Eighteen rounds are not needed to see an interface, only a close look: a nanobody against an Actinomyces UPF0102 protein

The target, UPF0102 protein NCTC11636_00787 from Actinomyces: MTQTPSESEPRPPTRRETGSRGEDIAARYLVDRGWLILERNWRPGRGAGLRGELDIIALDPEPGPEHHEAGPAPRPGLVVVEVKTRTSLRAGAPAEAVDSLKLARLRALAGAWVAGSTVDHEGLRIDVVSVLLRPGQPAVLRHHRGVGQ

The starting binder, a nanobody numbered sequentially along its chain: QVQLVESGGGMVQPGGSLRLSCAASGFTYSILYESWVRRAPGKGPEWVSTIQIEGGITSYADSVKGRFTISRDNAKNTLYLQMNSLKPEDTALYYCTALPLRDGGTVKRYKLYWGQGTQVTVSS

In the starting model, the nanobody's CDR3 loop runs along target residues S117 to D120, pairing backbone to backbone and placing its Y110 against the target's L38, W113 and V119. CDR1, CDR2 and framework W47 meet the end of a target helix and the strand that follows, from V31 to L36. Framework P45 and W114 rest on a proline-rich target loop around P74. All structures and binding outcomes here are computed predictions, not measurements.

Each round makes its replacements in the incumbent, the best design so far. Replacements always refer to binder residues.

What does K108H/R109K do in CDR3? It is predicted to impair binding, and the starting design stays. Binder K108 forms a backbone hydrogen bond with target T118, whereas histidine only brushes that residue and the target's E39, G116 and S117. Lysine at 109 rests against T118 as arginine does, so the lost backbone pairing is a plausible cause.

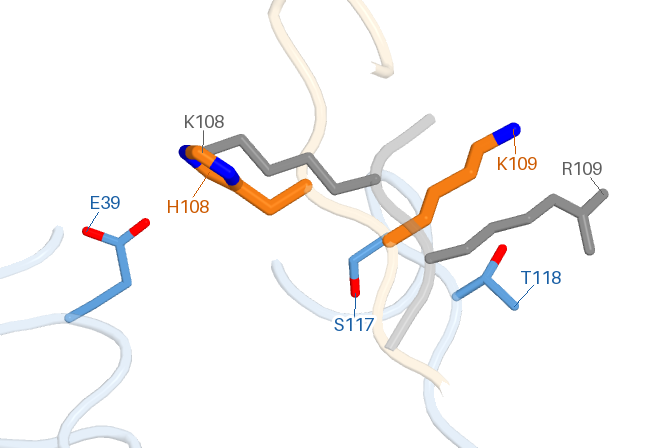
K108H/R109K is shown with old side chains in gray, new ones in orange, and target E39, S117 and T118 in blue. In every panel, a dashed line is a polar contact in that particular model; a bond that most other predictions lack is treated as absent in the text.

How does Y33T/R109G fare? It comes out far behind in the prediction and is dropped. In the incumbent, Y33 lies against target L36 and hydrogen-bonds to the backbone of target G34, while R109 leans on target T118. The variant cannot be placed reliably. Both replacements shrink a contacting side chain, and either could be responsible.

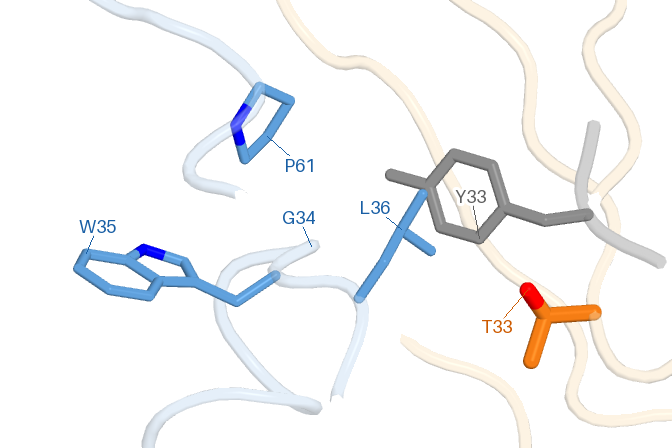
Y33T is shown with target G34, W35, L36 and P61.

What follows from I57Y/V107H? The variant is predicted to bind more tightly and becomes the incumbent. Binder V107 simply rests on target S117. Histidine keeps that contact, adds target G116, and hydrogen-bonds to the G116 backbone and to target T118, suggesting that a polar ring suits this edge. In CDR2, position 57 trades a faint contact with target V31 for one with R28.

Elsewhere, binder Y33 moves its hydrogen bond from the backbone of target G34 to that of I37. Binder W47 and L99 gain contacts with target D32 and L36, respectively, while binder T50 and Q52 lose theirs with target G34 and W35. Neither replacement can take sole credit.

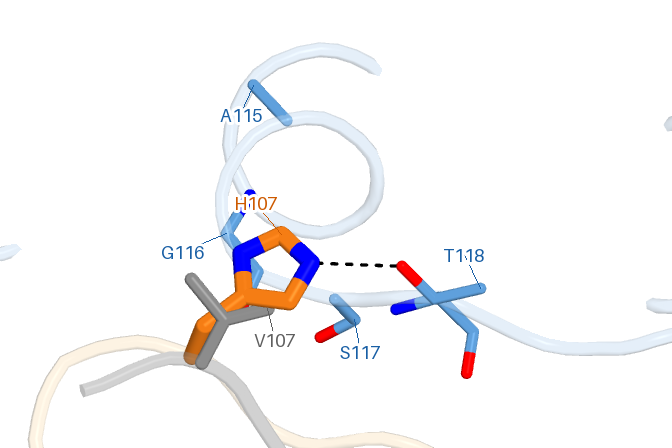
V107H is shown with target A115, G116, S117 and T118.

What is the effect of E54D/G55D in CDR2? The pair is predicted to be helpful and is carried forward with I57Y/V107H. Neither position holds a steady contact before or after, so direct contacts do not explain the gain. Binder Y33 now lies against target I37, binder Y57 settles onto target R28, and binder Y110 hydrogen-bonds to target E39, while binder L99 leaves target L59. The aspartates may act indirectly, through loop shape or charge.

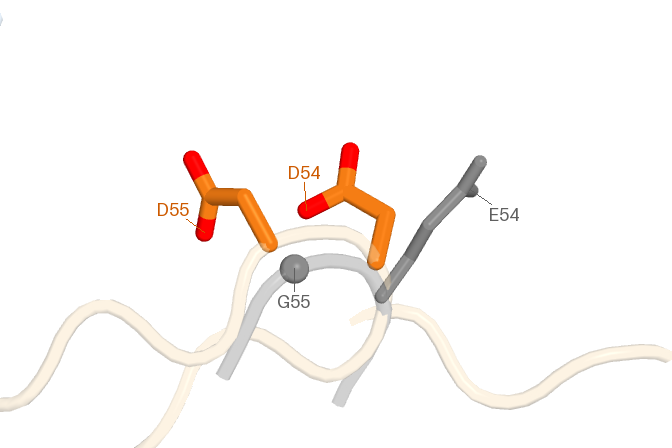
E54D/G55D is shown, with no target residue near enough to draw.

How does R109N/L112F compare with this incumbent? It is far inferior by the score. Asparagine at 109 still rests on target T118. Binder L112 only grazes target L36 and P76, while phenylalanine presses against target L59 and P76. Meanwhile, binder Y33 loses its hold on target I37, and binder W47 leaves target D32. The larger ring may gain local contact at the cost of shifting the rest of the interface.

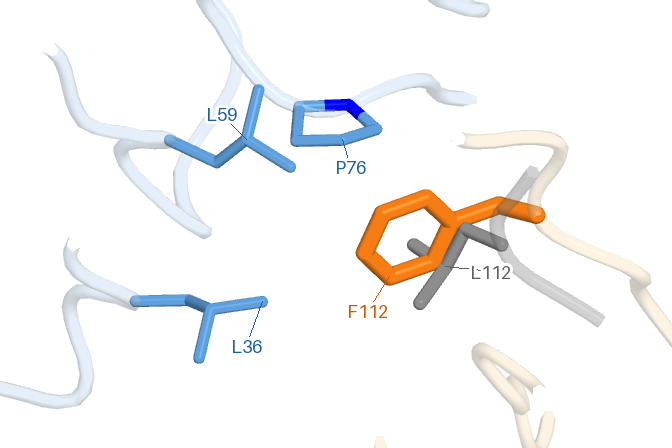
L112F is shown with target L36, L59 and P76.

What happens with H107N/Y110K? Predicted binding is much weaker, and no dependable pose emerges. In the incumbent, H107 hydrogen-bonds to target G116 and T118. Binder Y110 lies against target L38, W113 and V119, with hydrogen bonds to target E39 and the backbones of L38 and T118. A flexible, charged lysine probably suits that largely hydrophobic patch poorly, though the histidine is lost too.

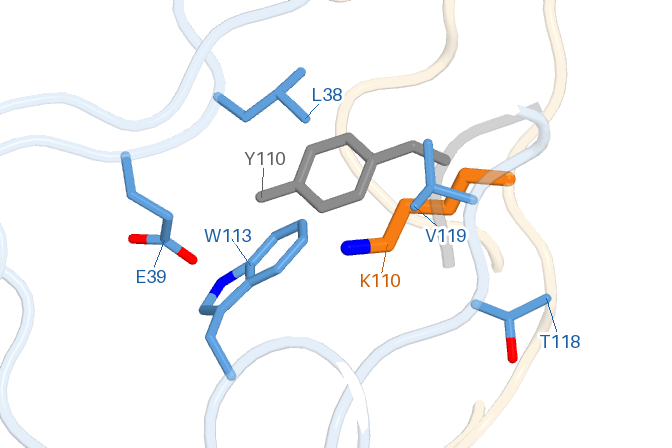
Y110K, laid onto the incumbent's pose, is shown with target L38, E39, W113, T118 and V119.

Where does E34M/R109N land? It is predicted to be harmless, about level with the incumbent, which stays. Binder position 34 has no steady target contact in either form, and asparagine at 109 keeps the contact with target T118. The long, charged arginine therefore seems dispensable, which points to L112F as the likelier cause of the loss with R109N/L112F.

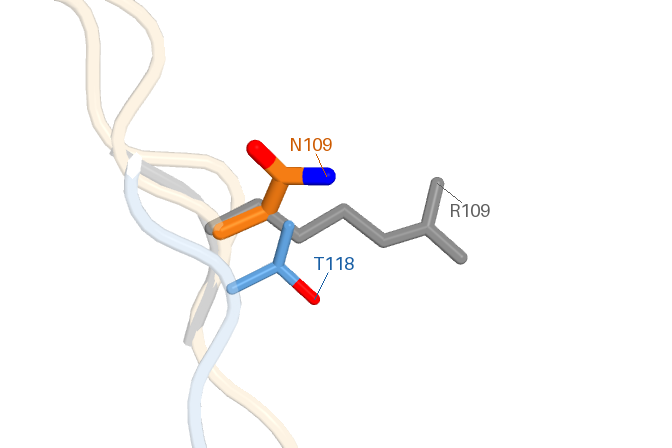
R109N is shown with target T118.

What does Y33D/Y110H do? It is predicted to impair binding severely. The incumbent's Y33 covers target L36 and I37, and its Y110 covers the patch around target W113. Aspartate brings charge to a nonpolar contact, and histidine offers a smaller, more polar ring. Either could be costly, but the variant's placement is too uncertain to show how.

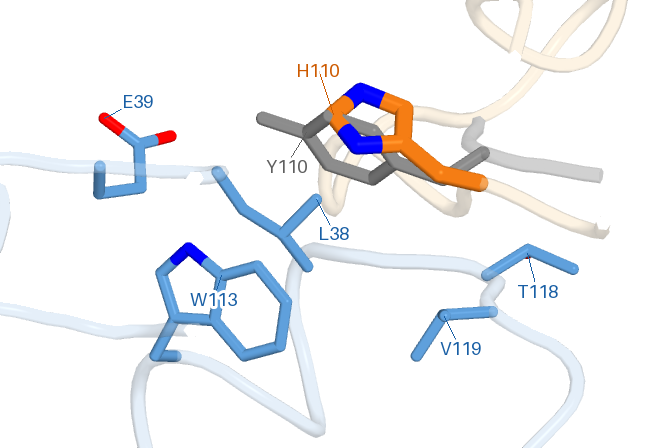
Y110H, laid onto the incumbent's pose, is shown with target L38, E39, W113, T118 and V119.

How does Y57D/Y110L turn out? It falls far behind in the prediction, and the nanobody adopts a different pose. Binder Y57 lies on target R28 and V31 and hydrogen-bonds to target D32, whereas aspartate finds no lasting partner. Leucine at 110 sits against target R40 and pairs with its backbone, leaving the tyrosine's patch. Hydrophobic character alone may be insufficient at 110, although the replacement at 57 clouds that reading.

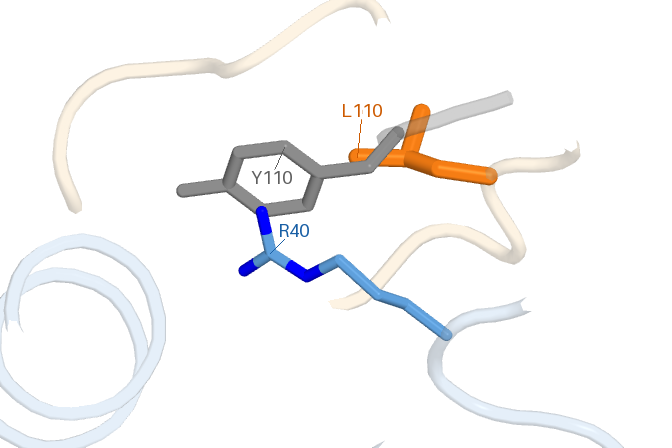
Y110L is shown with target R40, with the old binder laid onto the new pose.

And Y57A/Y110N, at the same positions? This variant is predicted to bind far more weakly. The pose again changes: alanine at 57 makes no steady contact, and asparagine at 110 has only a backbone hydrogen bond with target R40. Since this pair adds no charge, losing the two aromatic rings is a simpler explanation for both rounds than charge repulsion.

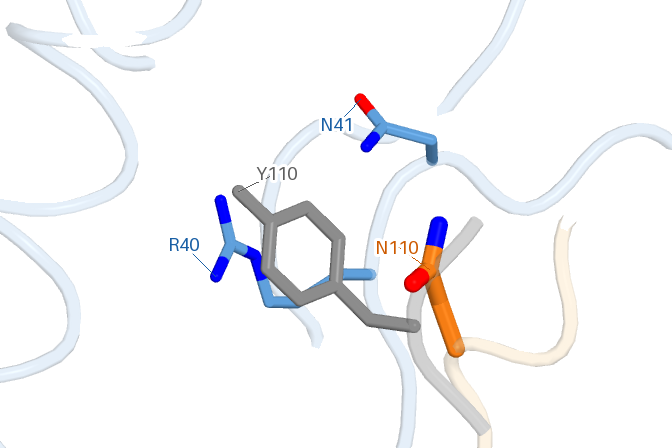
Y110N is shown with target R40 and N41, with the old binder laid onto the new pose.

What comes of H107I/R109N? It is inferior by the score. Isoleucine has no polar side-chain atoms to reproduce the histidine's hydrogen bonds, and it only skims target G116. Neighbouring binder K108 also loses its backbone bond to G116. Asparagine at 109 still meets target T118 and appears tolerated alongside E34M, so position 107 is the likelier source of the loss.

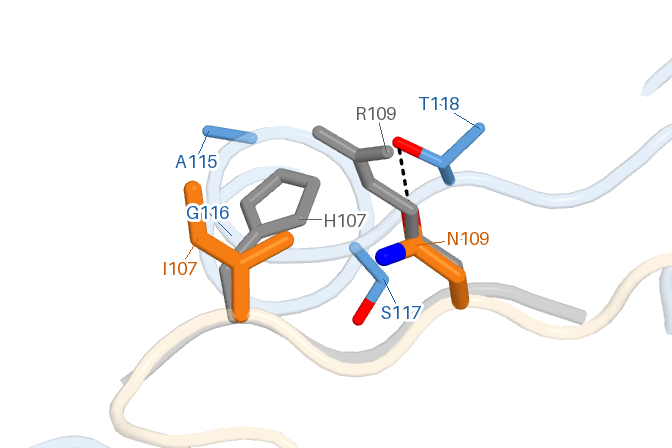
H107I/R109N is shown with target A115, G116, S117 and T118.

How does the design respond to R109L/Y110G? The pair is predicted to be very harmful. Glycine has no side chain to fill the tyrosine's place and retains only a faint contact with target V119. Leucine at 109 meets target L38 instead of T118, and binder Y33 and H107 each lose part of their hold. This suggests that the ring at 110 helps position other contacts as well.

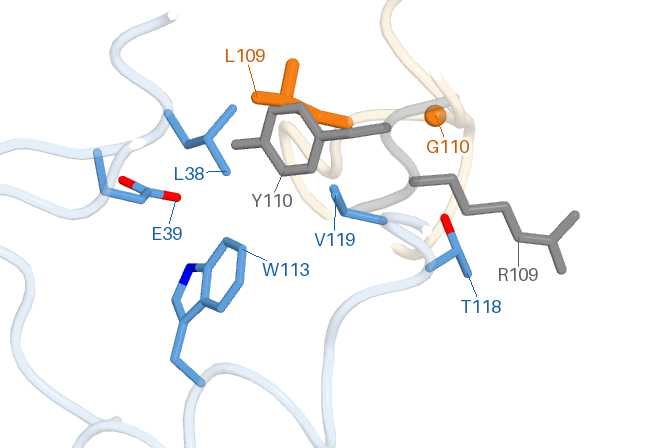
R109L/Y110G is shown with target L38, E39, W113, T118 and V119.

What about T106S/R109I? It is roughly even by the score, and the incumbent is kept. Threonine and serine at 106 both just brush target G116, and isoleucine at 109 rests on target T118. Charged, polar and hydrophobic side chains can all make this T118 contact, so it seems to demand little specific chemistry.

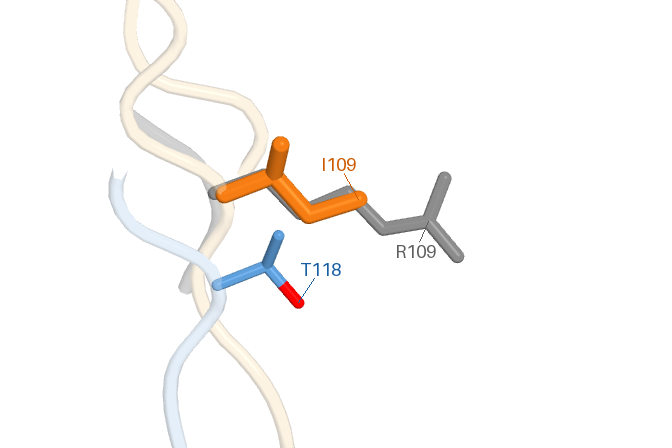
R109I is shown with target T118.

What is the result of L99F/Y110L? Binding is predicted to be much weaker, with no trustworthy pose. In the incumbent, L99 rests on target L36, and Y110 combines nonpolar contact with hydrogen bonding around target L38 and E39. Adding a ring at 99 does not make up for removing one at 110, and it might itself crowd the interface.

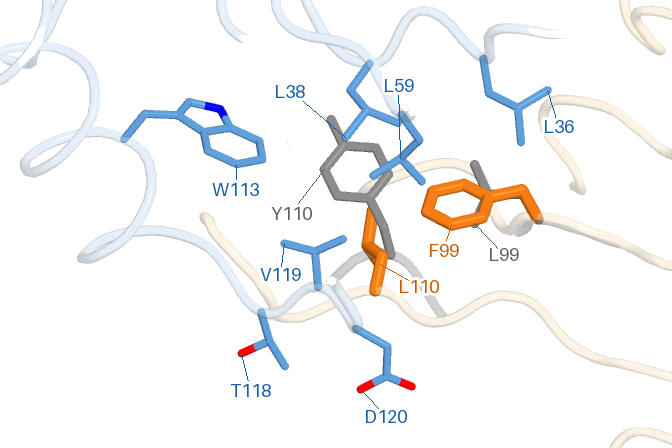
L99F/Y110L, laid onto the incumbent's pose, is shown with target residues including L36, L38, L59, W113 and V119.

How does Y57W/H107N perform? It comes out behind in the prediction. In an altered pose, tryptophan at 57 covers target R28, V31 and D32 but lacks the tyrosine's hydrogen bond to D32. Asparagine at 107 keeps none of the histidine's steady contacts. Another aromatic ring can apparently occupy the helix surface, while polarity alone may not be enough at 107.

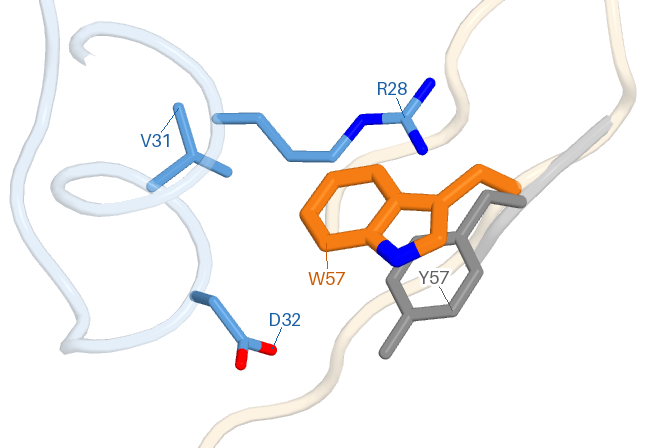
Y57W is shown with target R28, V31 and D32, with the old binder laid onto the new pose.

What do the two isoleucines of Y57I/H107I do? They are predicted to impair binding greatly. Position 57 keeps only target V31 and position 107 only target S117, with the hydrogen bonds gone at both. Binder Y33 also loses target I37. The drop is larger than with H107I/R109N, consistent with a contribution from the tyrosine at 57.

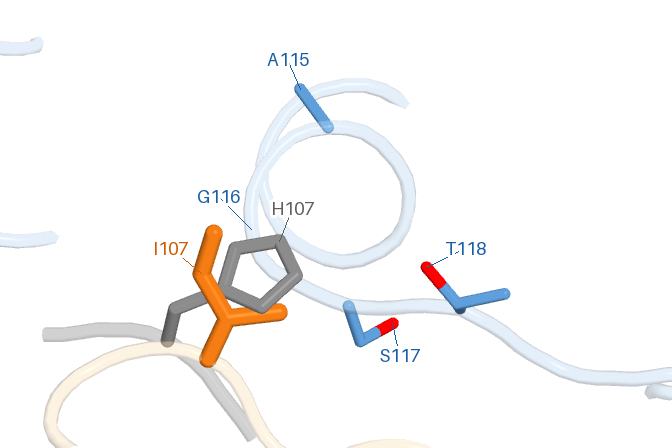
H107I is shown with target A115, G116, S117 and T118.

Where does G104S/L112F stand? It is far inferior by the score. Position 104 has no steady contact either way. Phenylalanine at 112 engages target P76 and D120 more closely than leucine does, yet binder Y33 loses target I37 and binder W47 loses target D32. The same losses accompany R109N/L112F, strengthening the inference that bulk at 112 displaces contacts elsewhere, though removing a flexible glycine could also matter.

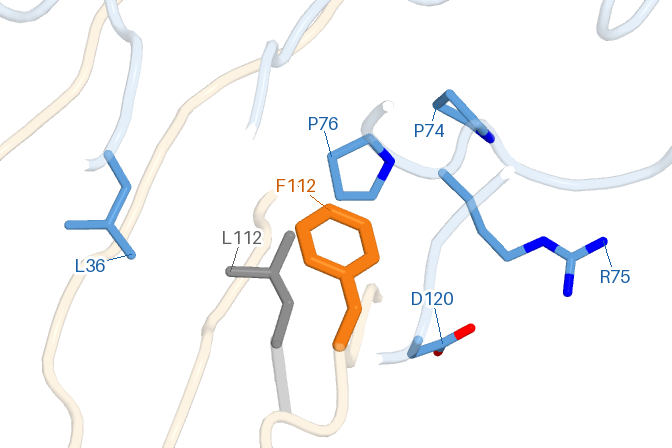
L112F is shown with target L36, P74, R75, P76 and D120.

What does Q52I/Y57I do in CDR2? It is predicted to be very harmful, and the variant has no reliable placement. The incumbent's Q52 makes no steady target contact, while its Y57 spans target R28, V31 and D32. Losing that ring and hydroxyl is a plausible cause, but the starting design finds a pose with isoleucine at 57, so Q52I may contribute.

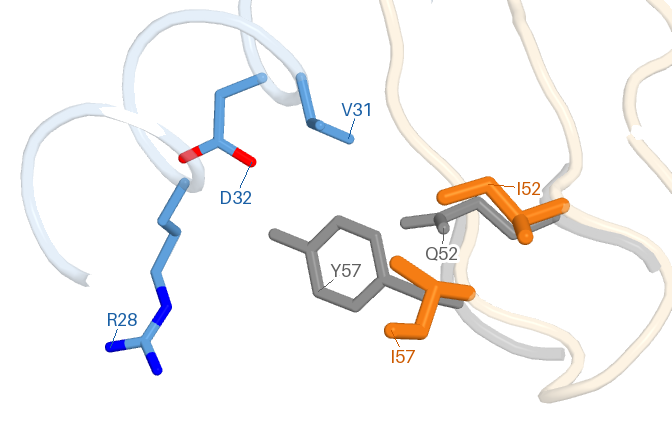
Q52I/Y57I is shown with target R28, V31 and D32.

The best design overall carries E54D/G55D/I57Y/V107H: QVQLVESGGGMVQPGGSLRLSCAASGFTYSILYESWVRRAPGKGPEWVSTIQIDDGYTSYADSVKGRFTISRDNAKNTLYLQMNSLKPEDTALYYCTALPLRDGGTHKRYKLYWGQGTQVTVSS

It comes out far ahead of the starting design in the prediction, and its interface is modelled with moderate confidence.

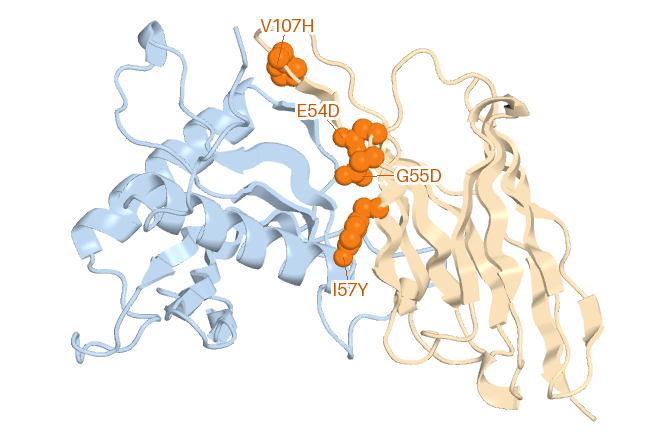
The whole final complex is shown with the target in pale blue, the binder in pale orange, and the side chains of E54D/G55D/I57Y/V107H as orange spheres.

For this target, the predictions favor a CDR3 that pairs its backbone with target G116 and T118. They prefer histidine at binder 107 for hydrogen bonding along that edge, and tyrosine at binder 110 to cover target L38, W113 and V119 while bonding to E39. Binder K108 joins the backbone pairing and forms a salt bridge with target E39. Outside CDR3, they favor tyrosine at binder 33 against target L36 and I37, and tyrosine at binder 57 against target R28, V31 and D32. The aspartate pair at binder 54 and 55 is favored without steady contacts of its own.

Binder 109 appears to accept varied side chains, and E34M and T106S appear tolerated. The predictions argue against trading the interface tyrosines for smaller or charged residues, putting isoleucine or asparagine at 107, or enlarging L112 to phenylalanine. Because every replacement comes paired with another, each single-position preference remains an inference.